# Reading a minibinder interface on proteasome assembly chaperone 4

The target is proteasome assembly chaperone 4 from Culicinae mosquitoes, and the binder is a helical 69-residue miniprotein.

Target sequence: MATLLPSNFSSHLCSVEVCDVQYNMRILKMKDSVFIYIGENKAENFDEMAMALPTETSEICSTTIMGEVVGCGSEDLAQKLARKLKKQVYLSANVPNDRIVRPSIERKLFEEINNNRECF

Starting binder: SDVIFDLFLDVIDSIDIEDEEEEEEFIEEAFEEYKDGFMKLGKDDKKIYKIIKVIVSIVKKMKKFYKNN

In silico complex, binder last:
């Protein structure tokens, strides 16, 4: 359930456990854009930021705003999210570049979108 | 320990950061308020300023996208 904030923002928090580590997913939503933050529960950091947005041709335009591309795949995930949500997405995915952790986080995020679309 | 989200909430609450001078003042105040928290995350001064500026920029862009003119 989303929490209403000033300036017509709403927020939503959920978490997922992968390999005994808790990750928080924090969503700040407006009408036509959303910010999604993912970070480790007890060590929430801000190492990456990417933006993606659908274009009139159904292609996704994206860019990395901050961070090292090698560390986390925030731009790639932002593209997938913009395609799914059909709106502008800002994403900070502060998760290990791990072949088990990263896909699990992505799967859980898309499950959350499917079950609680109004929070995005 | 939720320094990132607390900063986002502070920026959302700040109604008048559209003015460049007020934005710079907010950034300096946020730096002083949150620097100890960011240092625990391993961030130096330059990185802390960058993070604050990015968050301010994102919130400003999201507010403009809402069409509140």
């Amino acid at each position: 359930m989303a929490t209403l904030l000033p300036s017509n923002f709403s927020s939503h928090l959920c978490s997922v456990e992968v390999c005994d580590v808790q990750y928080n997913m924090r969503i700040l939503k407006m009408k036509d854009s959303v910010f999604i933050y993912i970070g480790e529960n007890k060590a929430e950091n801000f190492d990456e930021m990417a933006m993606a947005l659908p274009t009139e041709t159904s292609e996704i335009c994206s860019t990395t705003i901050m961070g090292e591309v090698v560390g986390c795949g925030s731009e790639d995930l932002a593209q997938k999210l913009a395609r799914k949500l059909k709106k502008q997405v800002y994403l900070s995915a502060n998760v290990p570049n791990d072949r088990i952790v990263r896909p699990s986080i992505e799967r859980k995020l898309f499950e959350e979108i499917n079950n609680n679309r109004e929070c995005f | 320990s939720d320094v990132i989200f607390d900063l986002f909430l502070d920026v959302i609450d700040s109604i008048d950061i559209e003015d460049e001078e007020e934005e710079e003042e907010f950034i300096e105040e946020a730096f002083e308020e949150y620097k100890d928290g960011f240092m625990k995350l391993g961030k130096d001064d330059k990185k802390i300023y960058k993070i604050i500026k990015v968050i301010v920029s994102i919130v400003k862009k999201m507010k403009k996208f809402y069409k509140n003119n």

The site is a strand surface with flanking loops. It presents the target's hydrophobic Phe9, Leu28, Met30, Phe35, Phe46 and Tyr90, bordered by charged Arg26, Asp32, Glu44 and Asp47. The binder meets it mainly with helices 1 and 3.

All structures and binding effects here are computed, not measured. Swaps are always in the binder, and each variant is compared with the reference, the best design so far.

## 1. F5M

F5M ranks far worse than the starting design. Phe5, in helix 1, rests against the target's Arg26 and Leu28, while the methionine variant cannot be placed reliably. A flat, rigid ring probably covers this surface better than a flexible chain.

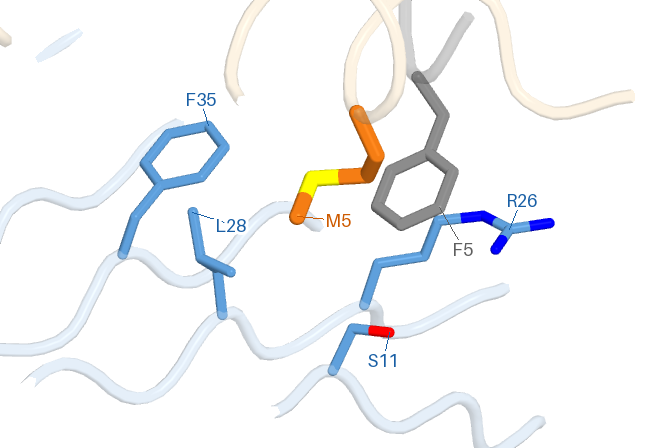
F5M near target Ser11, Arg26, Leu28 and Phe35, with the old side chain gray, the new one orange and target residues blue. Each close-up shows one of several predicted models, with close polar atoms joined by dashes; the text follows the consensus of the predictions, so the two can differ.

## 2. F8A and F65I

Predicted affinity is higher with F8A and F65I, and this becomes the reference. In helix 1, Phe8 lay against the target's Leu28 and Phe35, whereas alanine only grazes Leu28. In the C-terminal tail, Ile65 keeps phenylalanine's contacts with target Asp32 and Gln88. Less bulk at position 8 may let the helix settle, though neither swap is isolated.

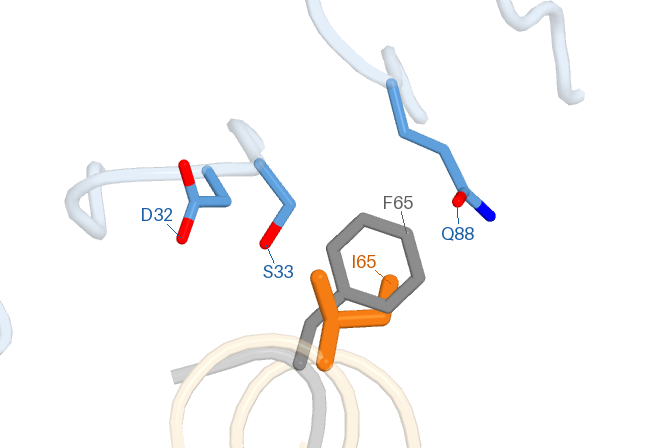
F65I beside target Asp32, Ser33 and Gln88.

## 3. L9F, M62E and Y66Q

Combining L9F, M62E and Y66Q ranks worse. Met62, in helix 3, nestles among the target's Phe9, Met30, Ser33, Val34, Phe35 and Tyr90. Glutamate hydrogen-bonds to Ser33 and nearby backbone but abandons Val34, Phe35 and Tyr90, likely a poor trade. Gln66 retains only tyrosine's packing against target Asn8, and the binder's new Phe9 makes only glancing contact.

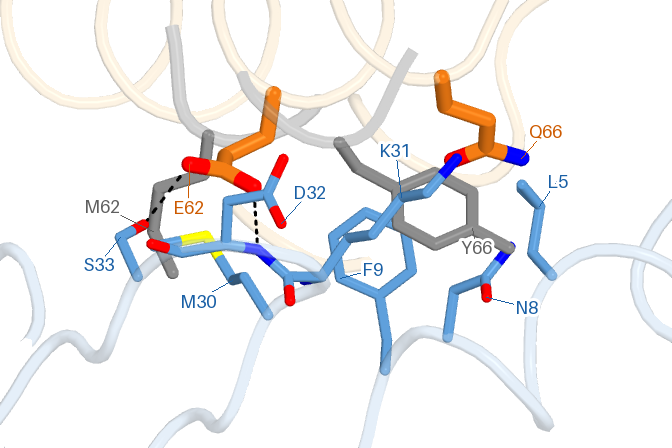
M62E and Y66Q with target Asn8, Phe9, Met30, Lys31, Asp32 and Ser33.

## 4. Y66L

Y66L alone is predicted to destabilize the complex greatly, leaving no dependable pose. The tail's Tyr66 hydrogen-bonds to target Asn8 and lies against Met30 and Lys31. Leucine has neither the hydroxyl nor the broad ring, and either loss could matter.

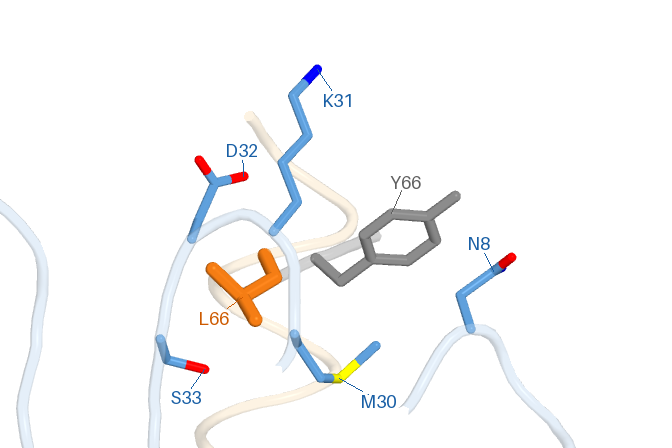
Y66L overlaid on the reference pose, near target Asn8, Met30 and Lys31.

## 5. K47R, K50L and I55M

With K47R, K50L and I55M, all in helix 3, predicted affinity is much lower. In the reference, Lys47 brushes the target's Phe46 and Met66, Lys50 leans on Met66, and Ile55 meets Phe46. The variant has no reliable placement, so the responsible swap is unclear.

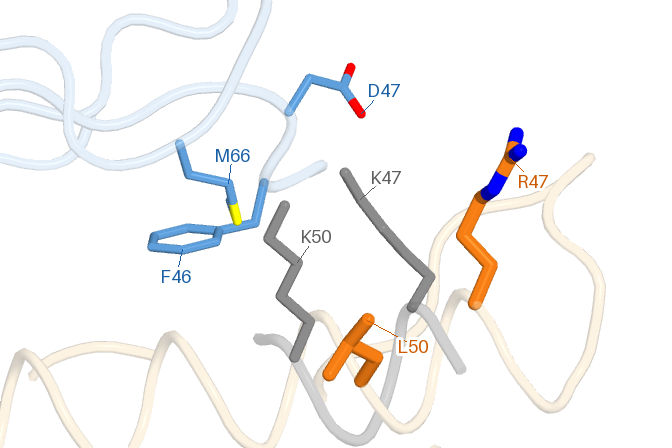
K47R and K50L overlaid on the reference pose, near target Phe46, Asp47 and Met66.

## 6. I12S, I65Y and N69Y

The variant carrying I12S, I65Y and N69Y ranks better and takes over as the reference. Ser12, in helix 1, keeps target Phe9 but gives up Pro6 and Leu28. Tyr65 still meets target Asp32 and Gln88. Terminal Tyr69 trades asparagine's hydrogen bond to Asp32 for one to the target's Pro54 backbone, and lies along Thr55 and Glu56.

That new foothold may help, but the credit cannot be divided. Meanwhile, binder Ala8 gains target Phe35, and Tyr66 loses Asn8 and Met30.

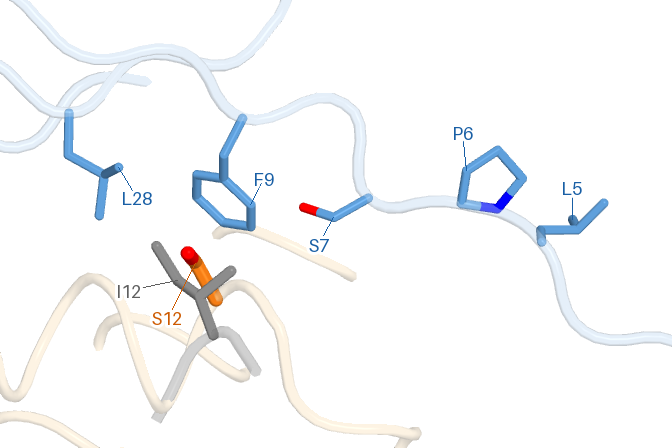
I12S beside target Pro6, Phe9 and Leu28.

## 7. A8L

Predicted affinity is far lower for A8L. Leucine touches target Phe35 just as alanine does, but binder Phe5 loses Leu28 and Ile58 loses Phe35. The larger side chain seems to crowd its neighbors out, consistent with the earlier gain when F8A was included.

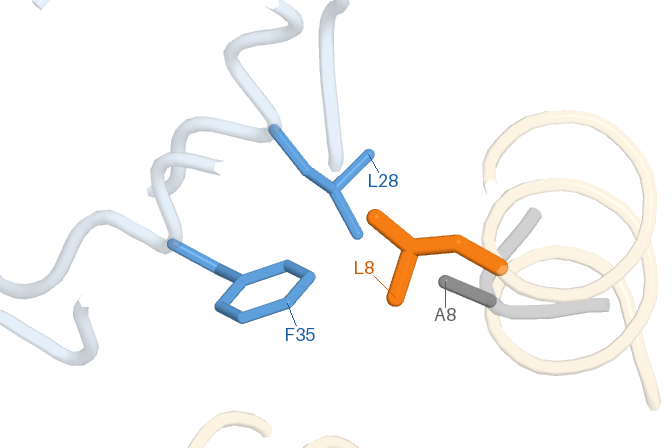
A8L next to target Leu28 and Phe35.

## 8. L9I, V54A and Y65L

L9I, V54A and Y65L together rank far worse, with no trustworthy pose. Leu9 only skims the target's Ser11 and Leu28, while Val54 contacts Phe46 and Tyr65 contacts Asp32 and Gln88. Shrinking those last two side chains plausibly weakens both patches.

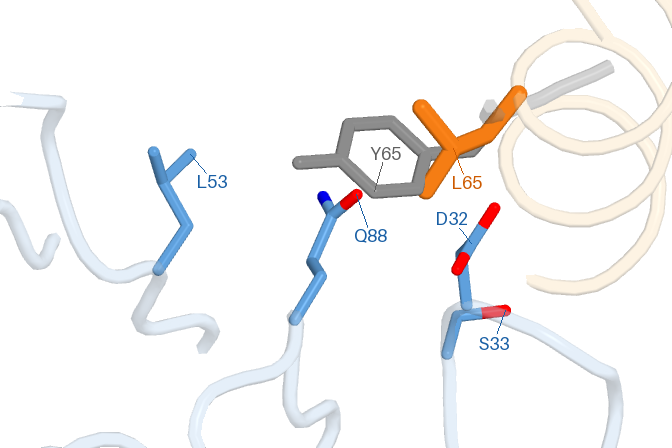
Y65L near target Asp32, Ser33, Leu53 and Gln88.

## 9. M62L and Y69A

The pair M62L and Y69A is predicted to destabilize the complex severely, and its placement is uncertain. Branched leucine may not follow methionine's path between target Phe9, Phe35 and Tyr90. Alanine cannot reproduce Tyr69's reach to target Pro54. Either could explain the result.

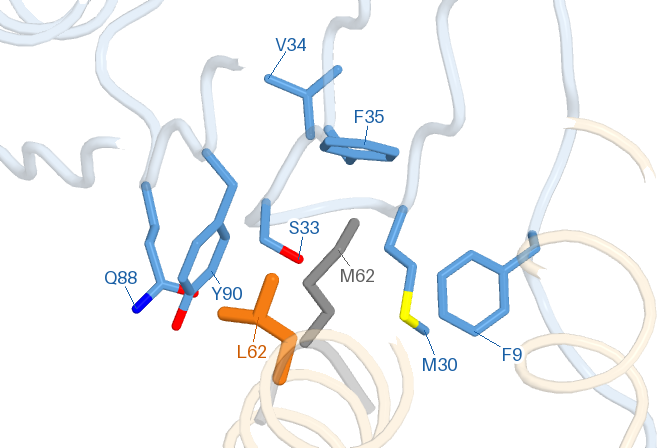
M62L overlaid on the reference pose, among target Phe9, Met30, Phe35 and Tyr90.

## 10. I55L

I55L ranks worse. Leucine keeps target Phe46 and adds Phe35, but binder Ala8 loses Phe35, and Tyr69 loses Pro54 and Thr55. Moving a branch point apparently disturbs the fit elsewhere, so an added contact need not be a gain.

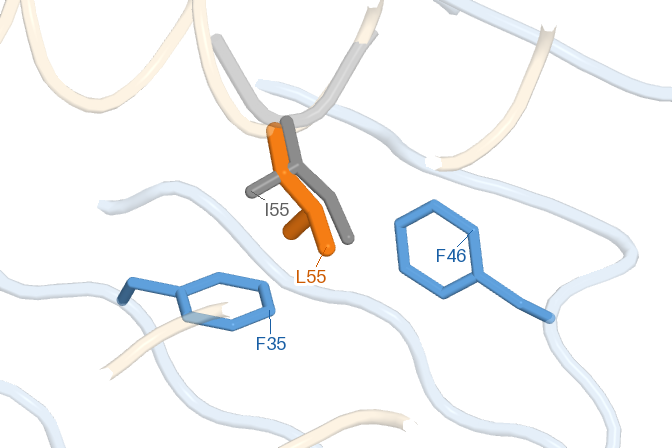
I55L with target Phe35 and Phe46.

## 11. M62S

On its own, M62S gives much lower predicted affinity. Of methionine's partners, serine keeps only target Met30, and it adds a hydrogen bond to the Lys31 backbone. The binder shifts, and its N-terminal backbone lets go of target Glu44. This isolated swap suggests that filling the pocket helps position the whole binder.

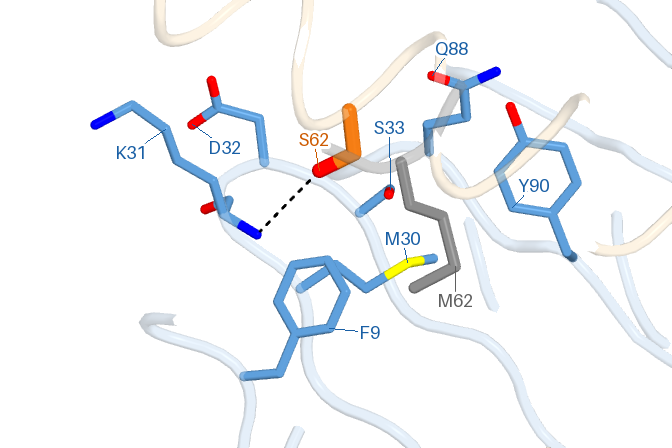
M62S with target Phe9, Met30, Lys31 and Tyr90.

## 12. D2S, I4L and Y65K

D2S, I4L and Y65K leave predicted affinity about unchanged, so the reference stays. Near the N-terminus, Ser2 gives up aspartate's salt bridge to target Arg26 but replaces a like-charge approach to Glu44 with a hydrogen bond. Leu4 keeps target Tyr37 and Phe46 while losing Glu44, and Lys65 still lies against Asp32 and Gln88. Gains and losses may be cancelling.

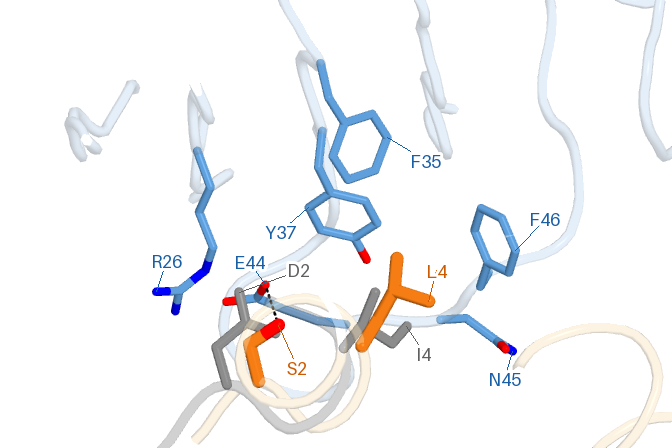
I4L and D2S near target Arg26, Tyr37, Glu44 and Phe46.

## 13. I4V, F5M and A8P

Changing helix 1 with I4V, F5M and A8P ranks far worse, and no convincing pose emerges. Valine shortens a side chain touching target Tyr37 and Phe46, methionine removes the ring spanning Ser11, Arg26, Ile27, Leu28 and Phe35, and proline may distort the helix. F5M was already costly alone, so the other two cannot be judged.

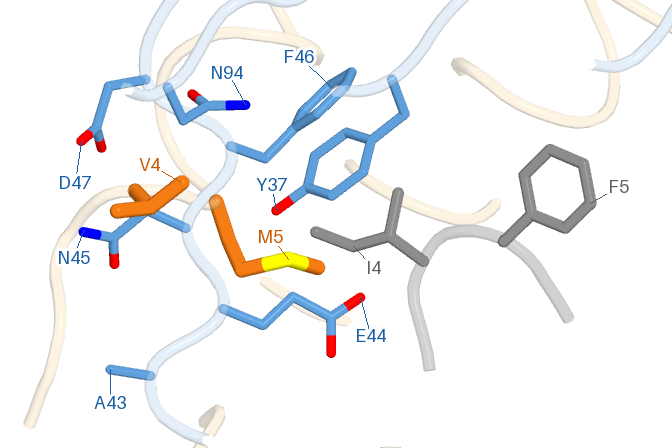
F5M and I4V overlaid on the reference pose, with target Tyr37, Glu44 and Phe46.

## 14. Y65I

Y65I is predicted to destabilize the complex sharply. Isoleucine scarcely reaches target Asp32 and Gln88, and binder Lys67 loses its backbone-mediated hydrogen bonds to Asp32 and Lys86. Isoleucine was acceptable in variant 2, so the preference probably depends on context. With the present tail, a longer side chain, such as tyrosine or variant 12's lysine, seems more suitable.

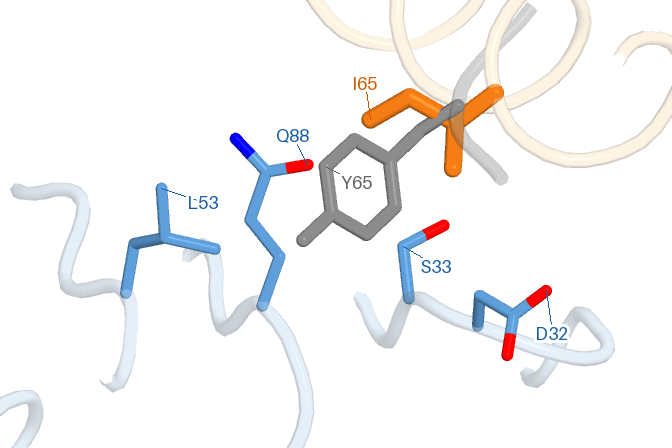
Y65I beside target Asp32, Ser33, Leu53 and Gln88.

## 15. S12M, V59M and M62Y

Predicted affinity is far lower with S12M, V59M and M62Y, and the binder finds no settled position. All three original residues touch target Phe9, and every replacement is larger. Crowding is a reasonable guess, though no structure confirms it.

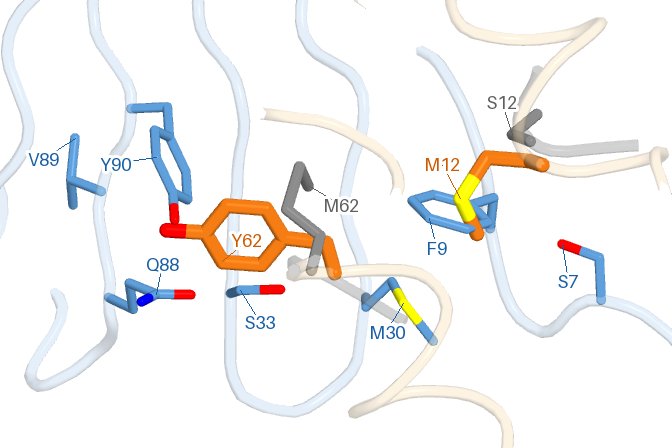
M62Y and S12M overlaid on the reference pose, near target Phe9, Met30 and Tyr90.

## 16. D2S

D2S by itself ranks better and is carried forward as the reference. Serine still rests against target Arg26 and hydrogen-bonds to Glu44, while binder Leu41 gains Ala43 and Asn45. Relieving repulsion from Glu44 apparently outweighs losing the salt bridge and nearby backbone hydrogen bonds. This also suggests that I4L, Y65K or both offset the benefit in variant 12.

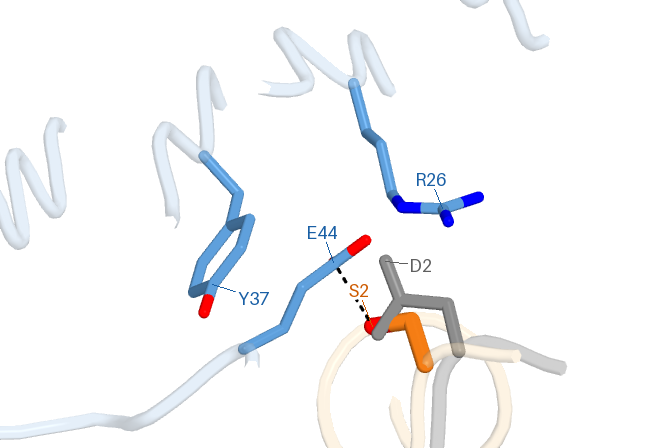
D2S with target Arg26, Tyr37 and Glu44.

## 17. S12L and M62Q

S12L with M62Q ranks far worse. Leu12 touches target Phe9, as serine did. Gln62 keeps Met30 and hydrogen-bonds to Ser33, but loses the target's Phe9, Val34, Phe35 and Tyr90. Glutamine is close to methionine in length, so its polar tip is the likelier problem.

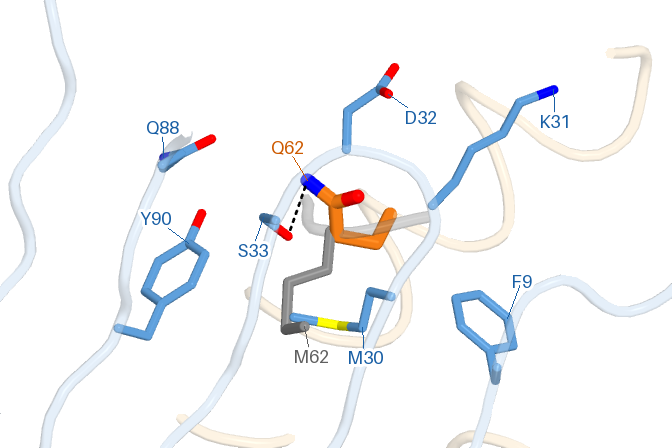
M62Q with target Phe9, Met30, Ser33 and Tyr90.

## 18. A30M and M62Q

For A30M with M62Q, predicted affinity is again much lower. Binder position 30, in helix 2, has no lasting target contact before or after. Gln62 hydrogen-bonds to target Ser33 and the Asp32 backbone but again misses Phe35 and Tyr90. That points toward M62Q, although an effect of A30M on the fold remains possible.

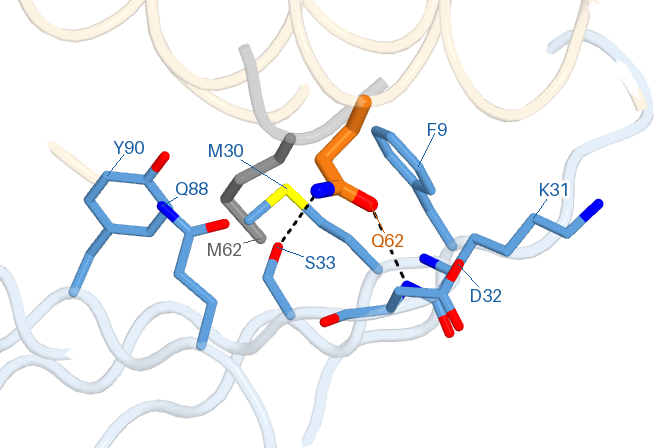
M62Q near target Met30, Asp32, Ser33 and Tyr90.

## What this target wants

The best design is variant 16, which carries D2S, F8A, I12S, F65Y and N69Y. It ranks far better than the start and has a confidently predicted interface.

Final binder: SSVIFDLALDVSDSIDIEDEEEEEEFIEEAFEEYKDGFMKLGKDDKKIYKIIKVIVSIVKKMKKYYKNY

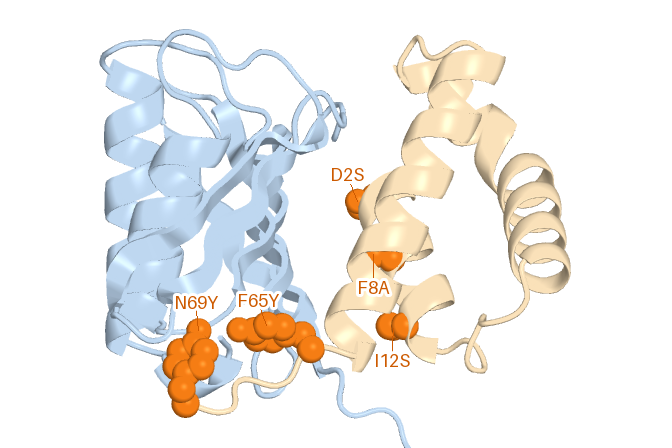
The final complex, with the target pale blue, the binder pale orange and the changed side chains as orange spheres.

The predictions favor a hydrophobic core built on binder Phe5, lying across target Arg26, Leu28 and Phe35, and Met62, reaching between target Phe9, Phe35 and Tyr90. Every variant replacing either ranks worse. Binder Ile4, Ile51, Val54 and Ile55 cover target Phe46, with isoleucine preferred over leucine at 55. Position 8 does best small, and serine suffices at 12.

At the edges, the predictions favor neutral Ser2 beside target Glu44 and Tyr65 against Asp32 and Gln88. They also support keeping Tyr66, although its contacts vary between designs. Tyr69 adds a foothold at target Pro54, but its contribution is never isolated.

The changes to avoid, by these predictions, are extra bulk at 8, a negative charge at 2, short aliphatic replacements for the tail's tyrosines, and trading Met62's hydrophobic packing for hydrogen bonds.